User: How can a nanobody grip a site made largely of loops, where small hydrophobic side chains sit among polar groups and exposed backbone? The target is a carbohydrate binding X2 domain-containing protein from Bacillota.

Target sequence: MRINKKILLTVSPETATFDLNTDGDSYADVVLTVAVSNGTVTIGDIYNGETKLTKVAHYTETGGKVTLLKAYLETLTEADYTIKIETSQGNVTAIVKVVDTTEEV

Starting nanobody: EVQLVESGGGLVQTGDSLRLSCAASGSTSGIEIMAWFRQAPGKQRELVARVSIRGTTDYADFAKVRFTISRDTAKQTVYLQMSSLRPEDTAVYYCAVARLDEDYWGQGTQVTVSS

The two are predicted to dock like this:
């Protein structure tokens, strides 16, 4: 294995689930935590696909903890969404899977 | 275009209470979220609390017990009631709103808590 001086930039979890079922366990804000192996990281712009998200309406951020708001996520259709987080140390991506486990009638 | 005007900051003593106000004016239709952020010396700006048009609130961990956010939709005004203030609450407090996928920020109001 090659030893590399590069900073390892990560996001956890790399895949999260939001469930449109308001009675379900995953009808909640989604938290994505950005970390670096050495030094500090500053969060820049965040995107869902090509759509730039805003800090007040779509997410909050404190110390690398990015919280995607339930009020935003519930407006999305069922699909897998690529969330790109730009940082001072490079970009990371996570997948947010929007599902709907609401029972059929 | 939204303009935000904060008021209510100042110098207080440990244990005091303080109410911040922020009035939104201009193109205020479509404001979804009103919020308070703060930035202490040498620290990054951080969320204090937010409230949606439907009244749903969310608080940072440090604020959950001592701070209360509320909004008056008729006045397009958001309030932050701060209780049991401590020196570590010293910061510039910023009003913020989200409207039509854009964030708008106030100029900030200084809150200084002395021992």
């Amino acid at each position: 294995m090659r030893i590399n001086k590069k900073i390892l930039l990560t996001v956890s979890p790399e895949t999260a689930t939001f469930d449109l079922n308001t009675d379900g366990d995953s009808y909640a804000d989604v938290v994505l935590t950005v970390a670096v192996s050495n030094g500090t990281v500053t969060i820049g712009d965040i995107y869902n696909g090509e759509t730039k998200l805003t800090k007040v309406a779509h997410y909050t951020e404190t110390g690398g903890k990015v919280t995607l708001l339930k009020a935003y996520l519930e407006t999305l259709t069922e699909a897998d969404y690529t969330i790109k987080i730009e940082t001072s140390q490079g970009n990371v991506t996570a997948i947010v899977k929007v599902v709907d486990t609401t029972e059929e009638v | 275009e939204v303009q935000l005007v904060e008021s209510g900051g100042g110098l207080v003593q440990t244990g005091d209470s303080l109410r911040l106000s922020c009035a939104a004016s201009g193109s205020t239709s479509g404001i979804e979220i009103m919020a308070w952020f703060r930035q202490a010396p040498g620290k990054q700006r951080e969320l204090v609390a937010r409230v949606s048009i439907r009244g749903t609130t969310d608080y940072a961990d440090f604020a959950k017990v001592r701070f209360t956010i509320s909004r008056d939709t008729a006045k397009q005004t958001v309030y932050l009631q701060m209780s049991s203030l401590r020196p570590e609450d010293t910061a510039v407090y910023y009003c913020a709103v989200a409207r039509l996928d854009e964030d708008y920020w106030g100029q900030g109001t200084q809150v200084t808590v002395s021992s």

Advisor: It has to cover the nonpolar surface while giving buried polar groups hydrogen-bond partners. Every structure and outcome here is a prediction, with no measured affinity behind it. Numbering runs sequentially along each chain, and each variant is compared with the best design so far, the incumbent.

User: Are Ala98Met and Asp101Thr together likely to harm binding?

Advisor: Yes, likely harmful. In CDR3, Ala98 rests against the target's Val56 and Ala57, while Asp101 hydrogen-bonds to its His58. The variant has no reliable docked position. Methionine may be too long, or threonine a poorer partner for the histidine.

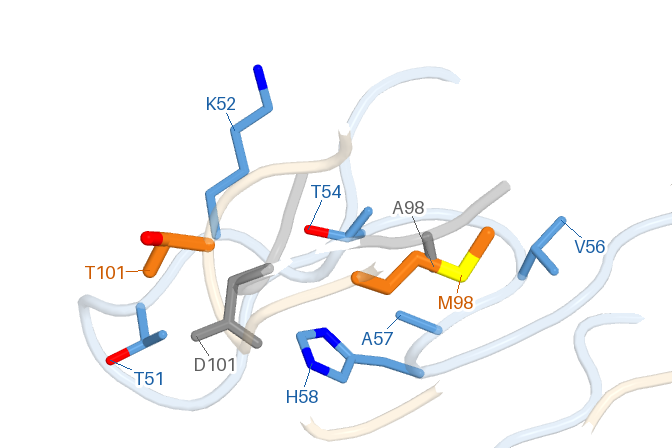
Ala98Met and Asp101Thr near target Val56, Ala57 and His58, with old side chains gray, new ones orange and target residues blue. Only one of the repeated predictions is pictured each time, with dashes for its possible hydrogen bonds; the text goes by what most predictions agree on, which may be fewer bonds.

User: Does Ala98Val with Asp101Thr reduce predicted affinity?

Advisor: Yes, it reduces it, again leaving the binding mode uncertain. Branched valine could also crowd the target's Val56, but both variants share Asp101Thr, so position 98 cannot be singled out. The starting design remains the incumbent.

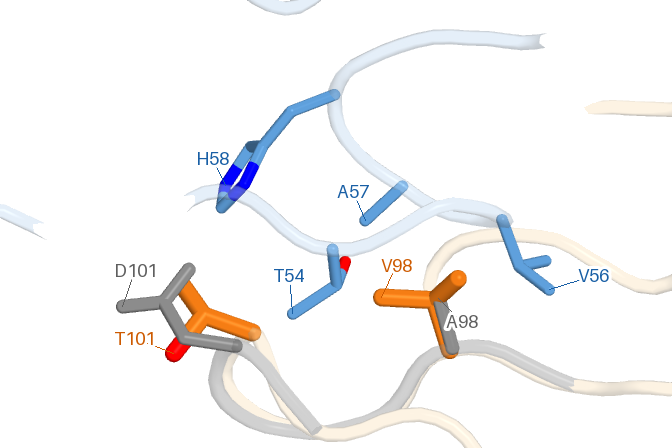
Ala98Val and Asp101Thr overlaid on the earlier pose, near target Val56, Ala57 and His58.

User: Is the Ile33Ala, Ala98Ser variant predicted to be the better binder?

Advisor: Yes, predicted better, and both mutations carry forward. In CDR1, Ile33 contacts the target's Val56, whereas the smaller alanine meets both Val56 and Ala57. Ser98 keeps its predecessor's contacts and adds a hydrogen bond to target Thr54. The binder's Glu32 also gains a bond to His58, and its Thr56 meets Ala71, suggesting that the pair lets the surfaces settle closer.

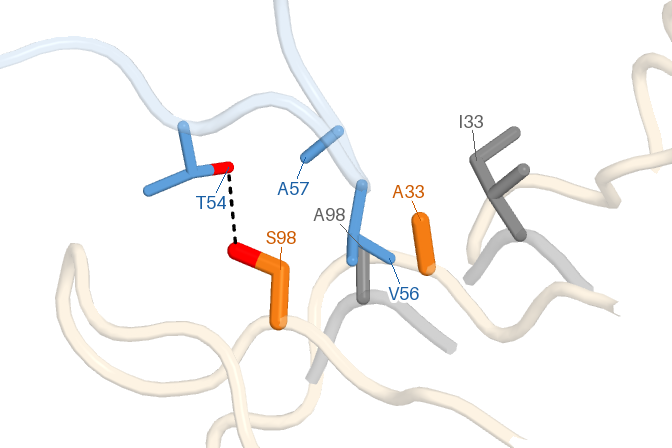
Ile33Ala and Ala98Ser beside target Thr54, Val56 and Ala57.

User: Is Ala35Val with Ala96Phe predicted to improve on the incumbent?

Advisor: No, it is a large step backward. These alanines, in CDR1 and CDR3, only graze the target's Val56. Enlarging both yields no credible complex, perhaps because they take up room that the valine needs.

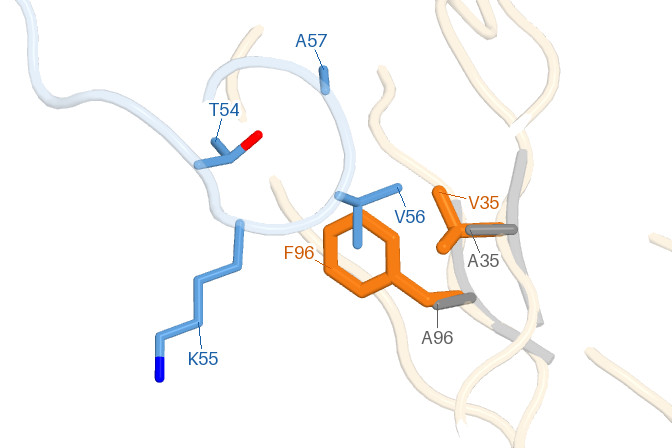
Ala35Val and Ala96Phe overlaid on the earlier pose, near target Lys55 and Val56.

User: Explain what Ala35Tyr and Ser98Thr do to predicted binding.

Advisor: They impair it severely, and no dependable pose emerges. Threonine retains the hydroxyl that Ser98 offers target Thr54, but adds a methyl near Val56 and Ala57. Tyrosine puts a whole ring where alanine just reaches Val56. Crowding from either is plausible.

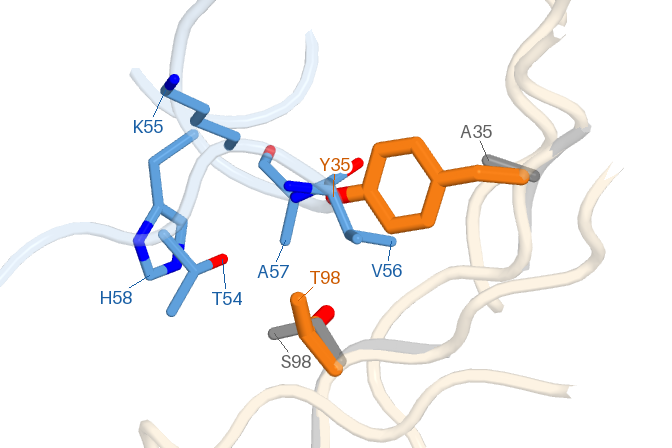
Ala35Tyr and Ser98Thr overlaid on the earlier pose, near target Thr54, Val56 and Ala57.

User: Imagine the incumbent with only Asp58Ile and Glu102Tyr changed. How would its affinity compare?

Advisor: Predicted affinity is much lower, with no convincing pose. Asp58 in CDR2 lies near the target's Asp29, so isoleucine should remove a repulsion, while Glu102 in CDR3 only brushes Thr54. These contacts do not explain the loss.

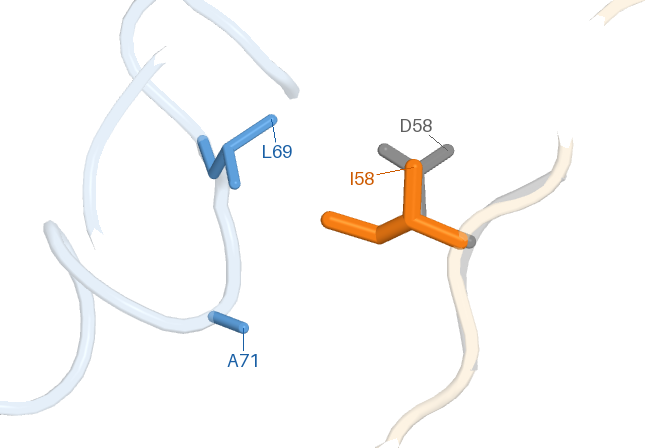
Asp58Ile overlaid on the earlier pose, near target Leu69 and Ala71.

User: Are Ser52His and Asp103Glu likely to be harmful?

Advisor: No, likely beneficial, and both join the incumbent. Ser52 in CDR2 scarcely reaches the target's Ala71, but histidine lies against both Ala71 and Ala57, plausibly filling a gap. In CDR3, Glu103 keeps aspartate's packing on Thr54 and Val56 and its bond to the Lys55 backbone, though it gives up bonds to Thr54 and the Val56 backbone.

Elsewhere, the binder's Arg50 gains a hydrogen bond to Thr60, while its Thr56 and Trp105 lose their contacts. The net gain belongs to the pair.

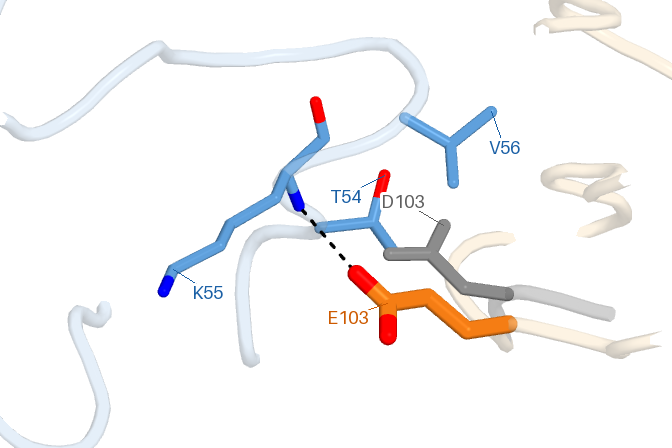
Asp103Glu beside target Thr54, Lys55 and Val56.

User: Does Arg50Met with Ser98Lys reduce predicted affinity?

Advisor: Yes, greatly, leaving no trustworthy pose. Arg50 in CDR2 hydrogen-bonds to the target's Thr60 and the backbone of Lys55 and Val56, and lies against Leu69. Methionine could mimic that packing but not those bonds. Lysine, meanwhile, brings length and charge where the small Ser98 bonds to Thr54.

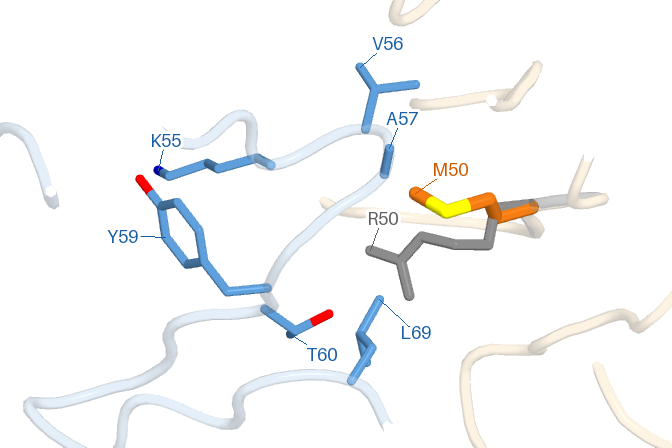
Arg50Met overlaid on the earlier pose, near target Lys55, Val56, Thr60 and Leu69.

User: Is the Ala33Phe, His52Trp variant predicted to bind better?

Advisor: No, predicted far worse, with its placement unresolved. Ala33 already meets the target's Val56 and Ala57, and His52 meets Ala57 and Ala71. Two larger rings converging on Ala57 probably overfill the space.

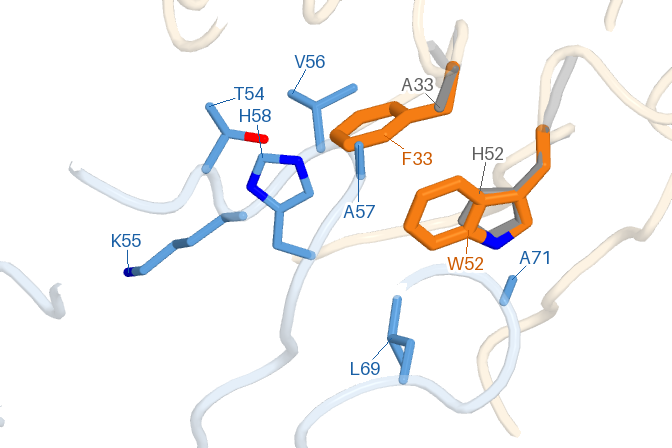
Ala33Phe and His52Trp overlaid on the earlier pose, near target Val56, Ala57 and Ala71.

User: Is Asp101Gly with Glu103Asp a predicted improvement?

Advisor: No, a step backward. Asp101 now rests on the target's Thr51 and His58, whereas glycine only skims Lys52 and Thr54. Asp103 recovers the hydrogen bond to Thr54 but loses the one to the Lys55 backbone. That exchange apparently cannot offset the lost packing, though the mutations are not separated.

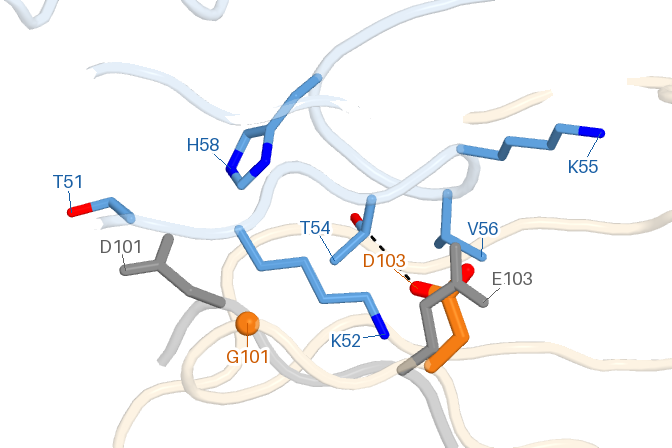
Asp101Gly and Glu103Asp near target Thr51, Thr54, Lys55 and His58.

User: What do Glu32Leu and Ala33Met do to modelled binding?

Advisor: They impair it greatly, and the nanobody finds no firm position. Leucine cannot reproduce the hydrogen bond from Glu32 in CDR1 to the target's His58. Methionine also adds length where alanine already touches Val56 and Ala57.

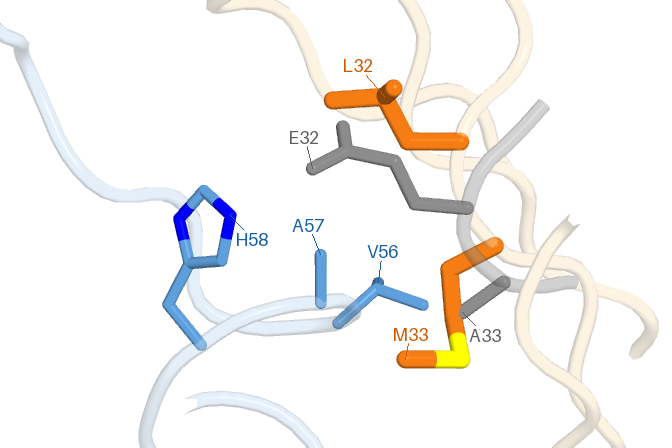
Glu32Leu and Ala33Met beside target Val56, Ala57 and His58.

User: Suppose only Ala33Leu and Arg54Ser distinguish a variant from the incumbent. How would affinity compare?

Advisor: It is predicted to be much lower, without a reliable pose. Serine removes the salt bridge between Arg54 in CDR2 and the target's Glu74, and leucine may crowd Val56 and Ala57. Either could contribute.

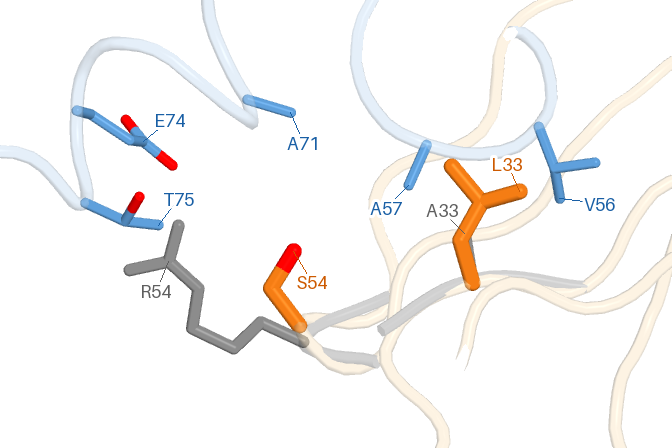
Ala33Leu and Arg54Ser overlaid on the earlier pose, near target Val56, Ala57 and Glu74.

User: Are Ala33Val and Arg54Leu likely to harm binding?

Advisor: Yes, likely very harmful. Val33 still contacts the target's Val56 and Ala57, but Leu54 has no lasting contact to replace the salt bridge. The binder also loses its Glu32 bond to His58, its Ser98 bond to Thr54 and its His52 contact with Ala57. Although its Ala96 and Trp105 gain packing on Val56, the interface seems to shift at the expense of polar pairings.

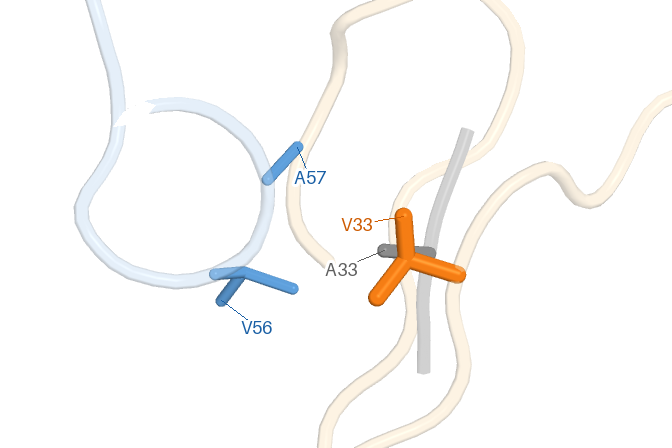
Ala33Val beside target Val56 and Ala57.

User: Does Ala96Gly with Asp101Tyr reduce predicted affinity?

Advisor: No, it raises it, and both mutations are kept. Tyr101 retains aspartate's contacts with the target's Thr51 and His58 and extends to Leu53 and Tyr72, a patch well suited to an aromatic ring. Gly96, like alanine, hardly touches Val56. The binder's Glu103 gains a bond to the Val56 backbone, and its framework Trp105 returns to that valine. Tyrosine offers the more visible explanation, but glycine may help by making room.

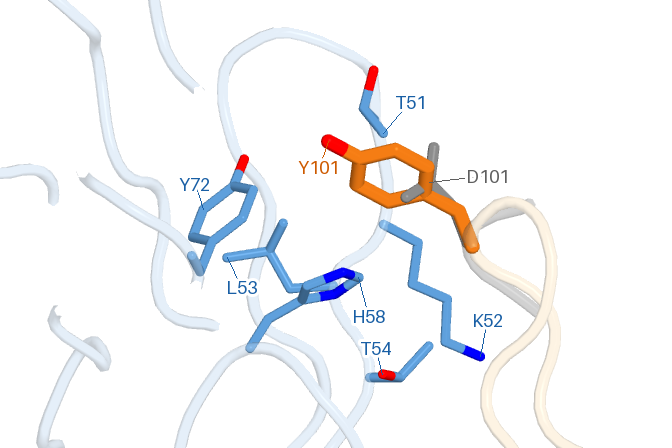
Asp101Tyr among target Thr51, Leu53, His58 and Tyr72.

User: Is the Gly96Arg, Tyr101Ser variant predicted to be the better binder?

Advisor: No, predicted far worse, with no clear binding mode. Serine is too short to replace the ring spanning the target's Thr51, Leu53, His58 and Tyr72. Arginine also introduces bulk and charge near the hydrophobic Val56.

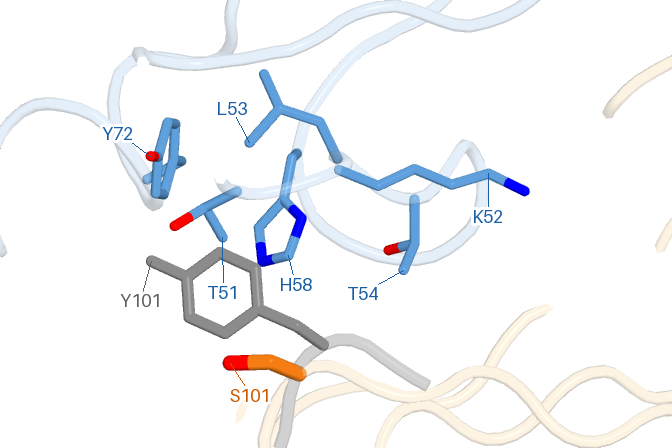
Tyr101Ser overlaid on the earlier pose, near target Thr51, Leu53, His58 and Tyr72.

User: Is Leu100Arg with Glu102His predicted to improve on the incumbent?

Advisor: No, it is roughly equal, so the incumbent stays. In CDR3, neither leucine nor arginine at 100 makes a steady contact, and histidine at 102 brushes the target's Thr54 just as glutamate does. The binder's Arg50 adds packing on Val56, but both mutated positions appear peripheral.

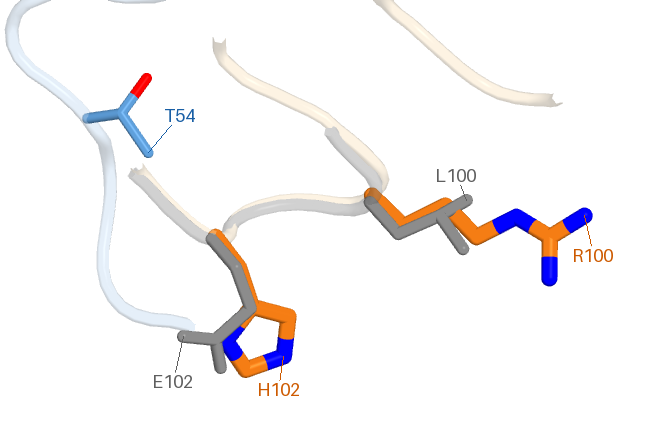
Leu100Arg and Glu102His with target Thr54.

User: Explain what Arg54Pro and Tyr101Arg do to predicted binding.

Advisor: They impair it greatly. Arg101 keeps contact with the target's Thr51 and His58 but loses Leu53 and Tyr72, suggesting that a flexible charged chain is a poor substitute for the ring. Arg54 by now only grazes Glu74. Proline loses even that, and might distort CDR2.

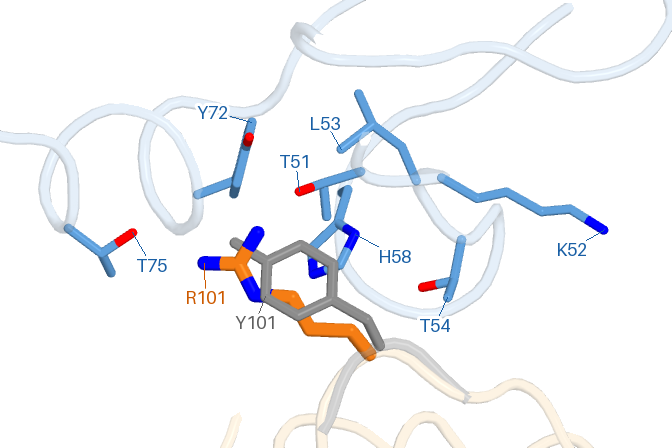
Tyr101Arg near target Thr51, Leu53, His58 and Tyr72.

User: Which design is best overall, and what does this target want?

Advisor: The best carries Ile33Ala, Ser52His, Ala96Gly, Ala98Ser, Asp101Tyr and Asp103Glu. It is predicted to bind far better than the start, with a confidently modelled interface.

Final nanobody: EVQLVESGGGLVQTGDSLRLSCAASGSTSGIEAMAWFRQAPGKQRELVARVHIRGTTDYADFAKVRFTISRDTAKQTVYLQMSSLRPEDTAVYYCGVSRLYEEYWGQGTQVTVSS

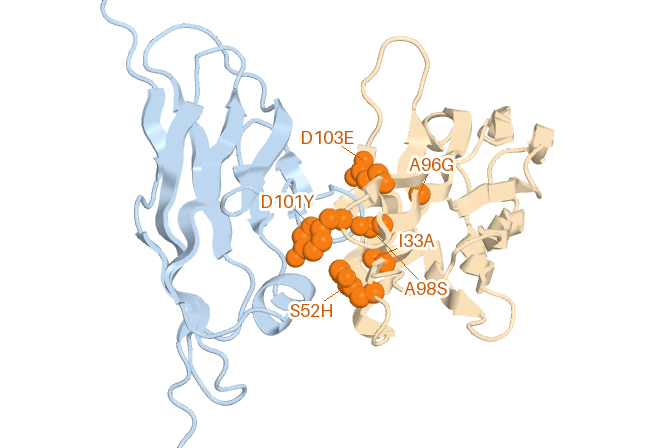
The final complex, with the target pale blue, the binder pale orange and side chains that differ from the start as orange spheres.

The predictions favor a close fit around the target's Val56 and Ala57, with small residues at binder positions 33, 35, 96 and 98, and framework Phe37 and Trp105 against the valine. Larger rings suit the flanks: binder His52 on Ala71, and binder Tyr101 across Thr51, Leu53, His58 and Tyr72.

They also favor polar partners around that core. The binder's Arg50 and Glu103 bond to the backbone of Lys55 and Val56, with Arg50 also reaching Thr60 and the Tyr59 backbone. Its Ser98 bonds to Thr54 and its Glu32 to His58. Arg54, near the target's Glu74, seems worth keeping.

Since all mutations come in pairs, these preferences are inferences. They argue against adding bulk around Val56, replacing hydrogen-bonding side chains with hydrophobic ones, or giving up the aromatic ring at 101.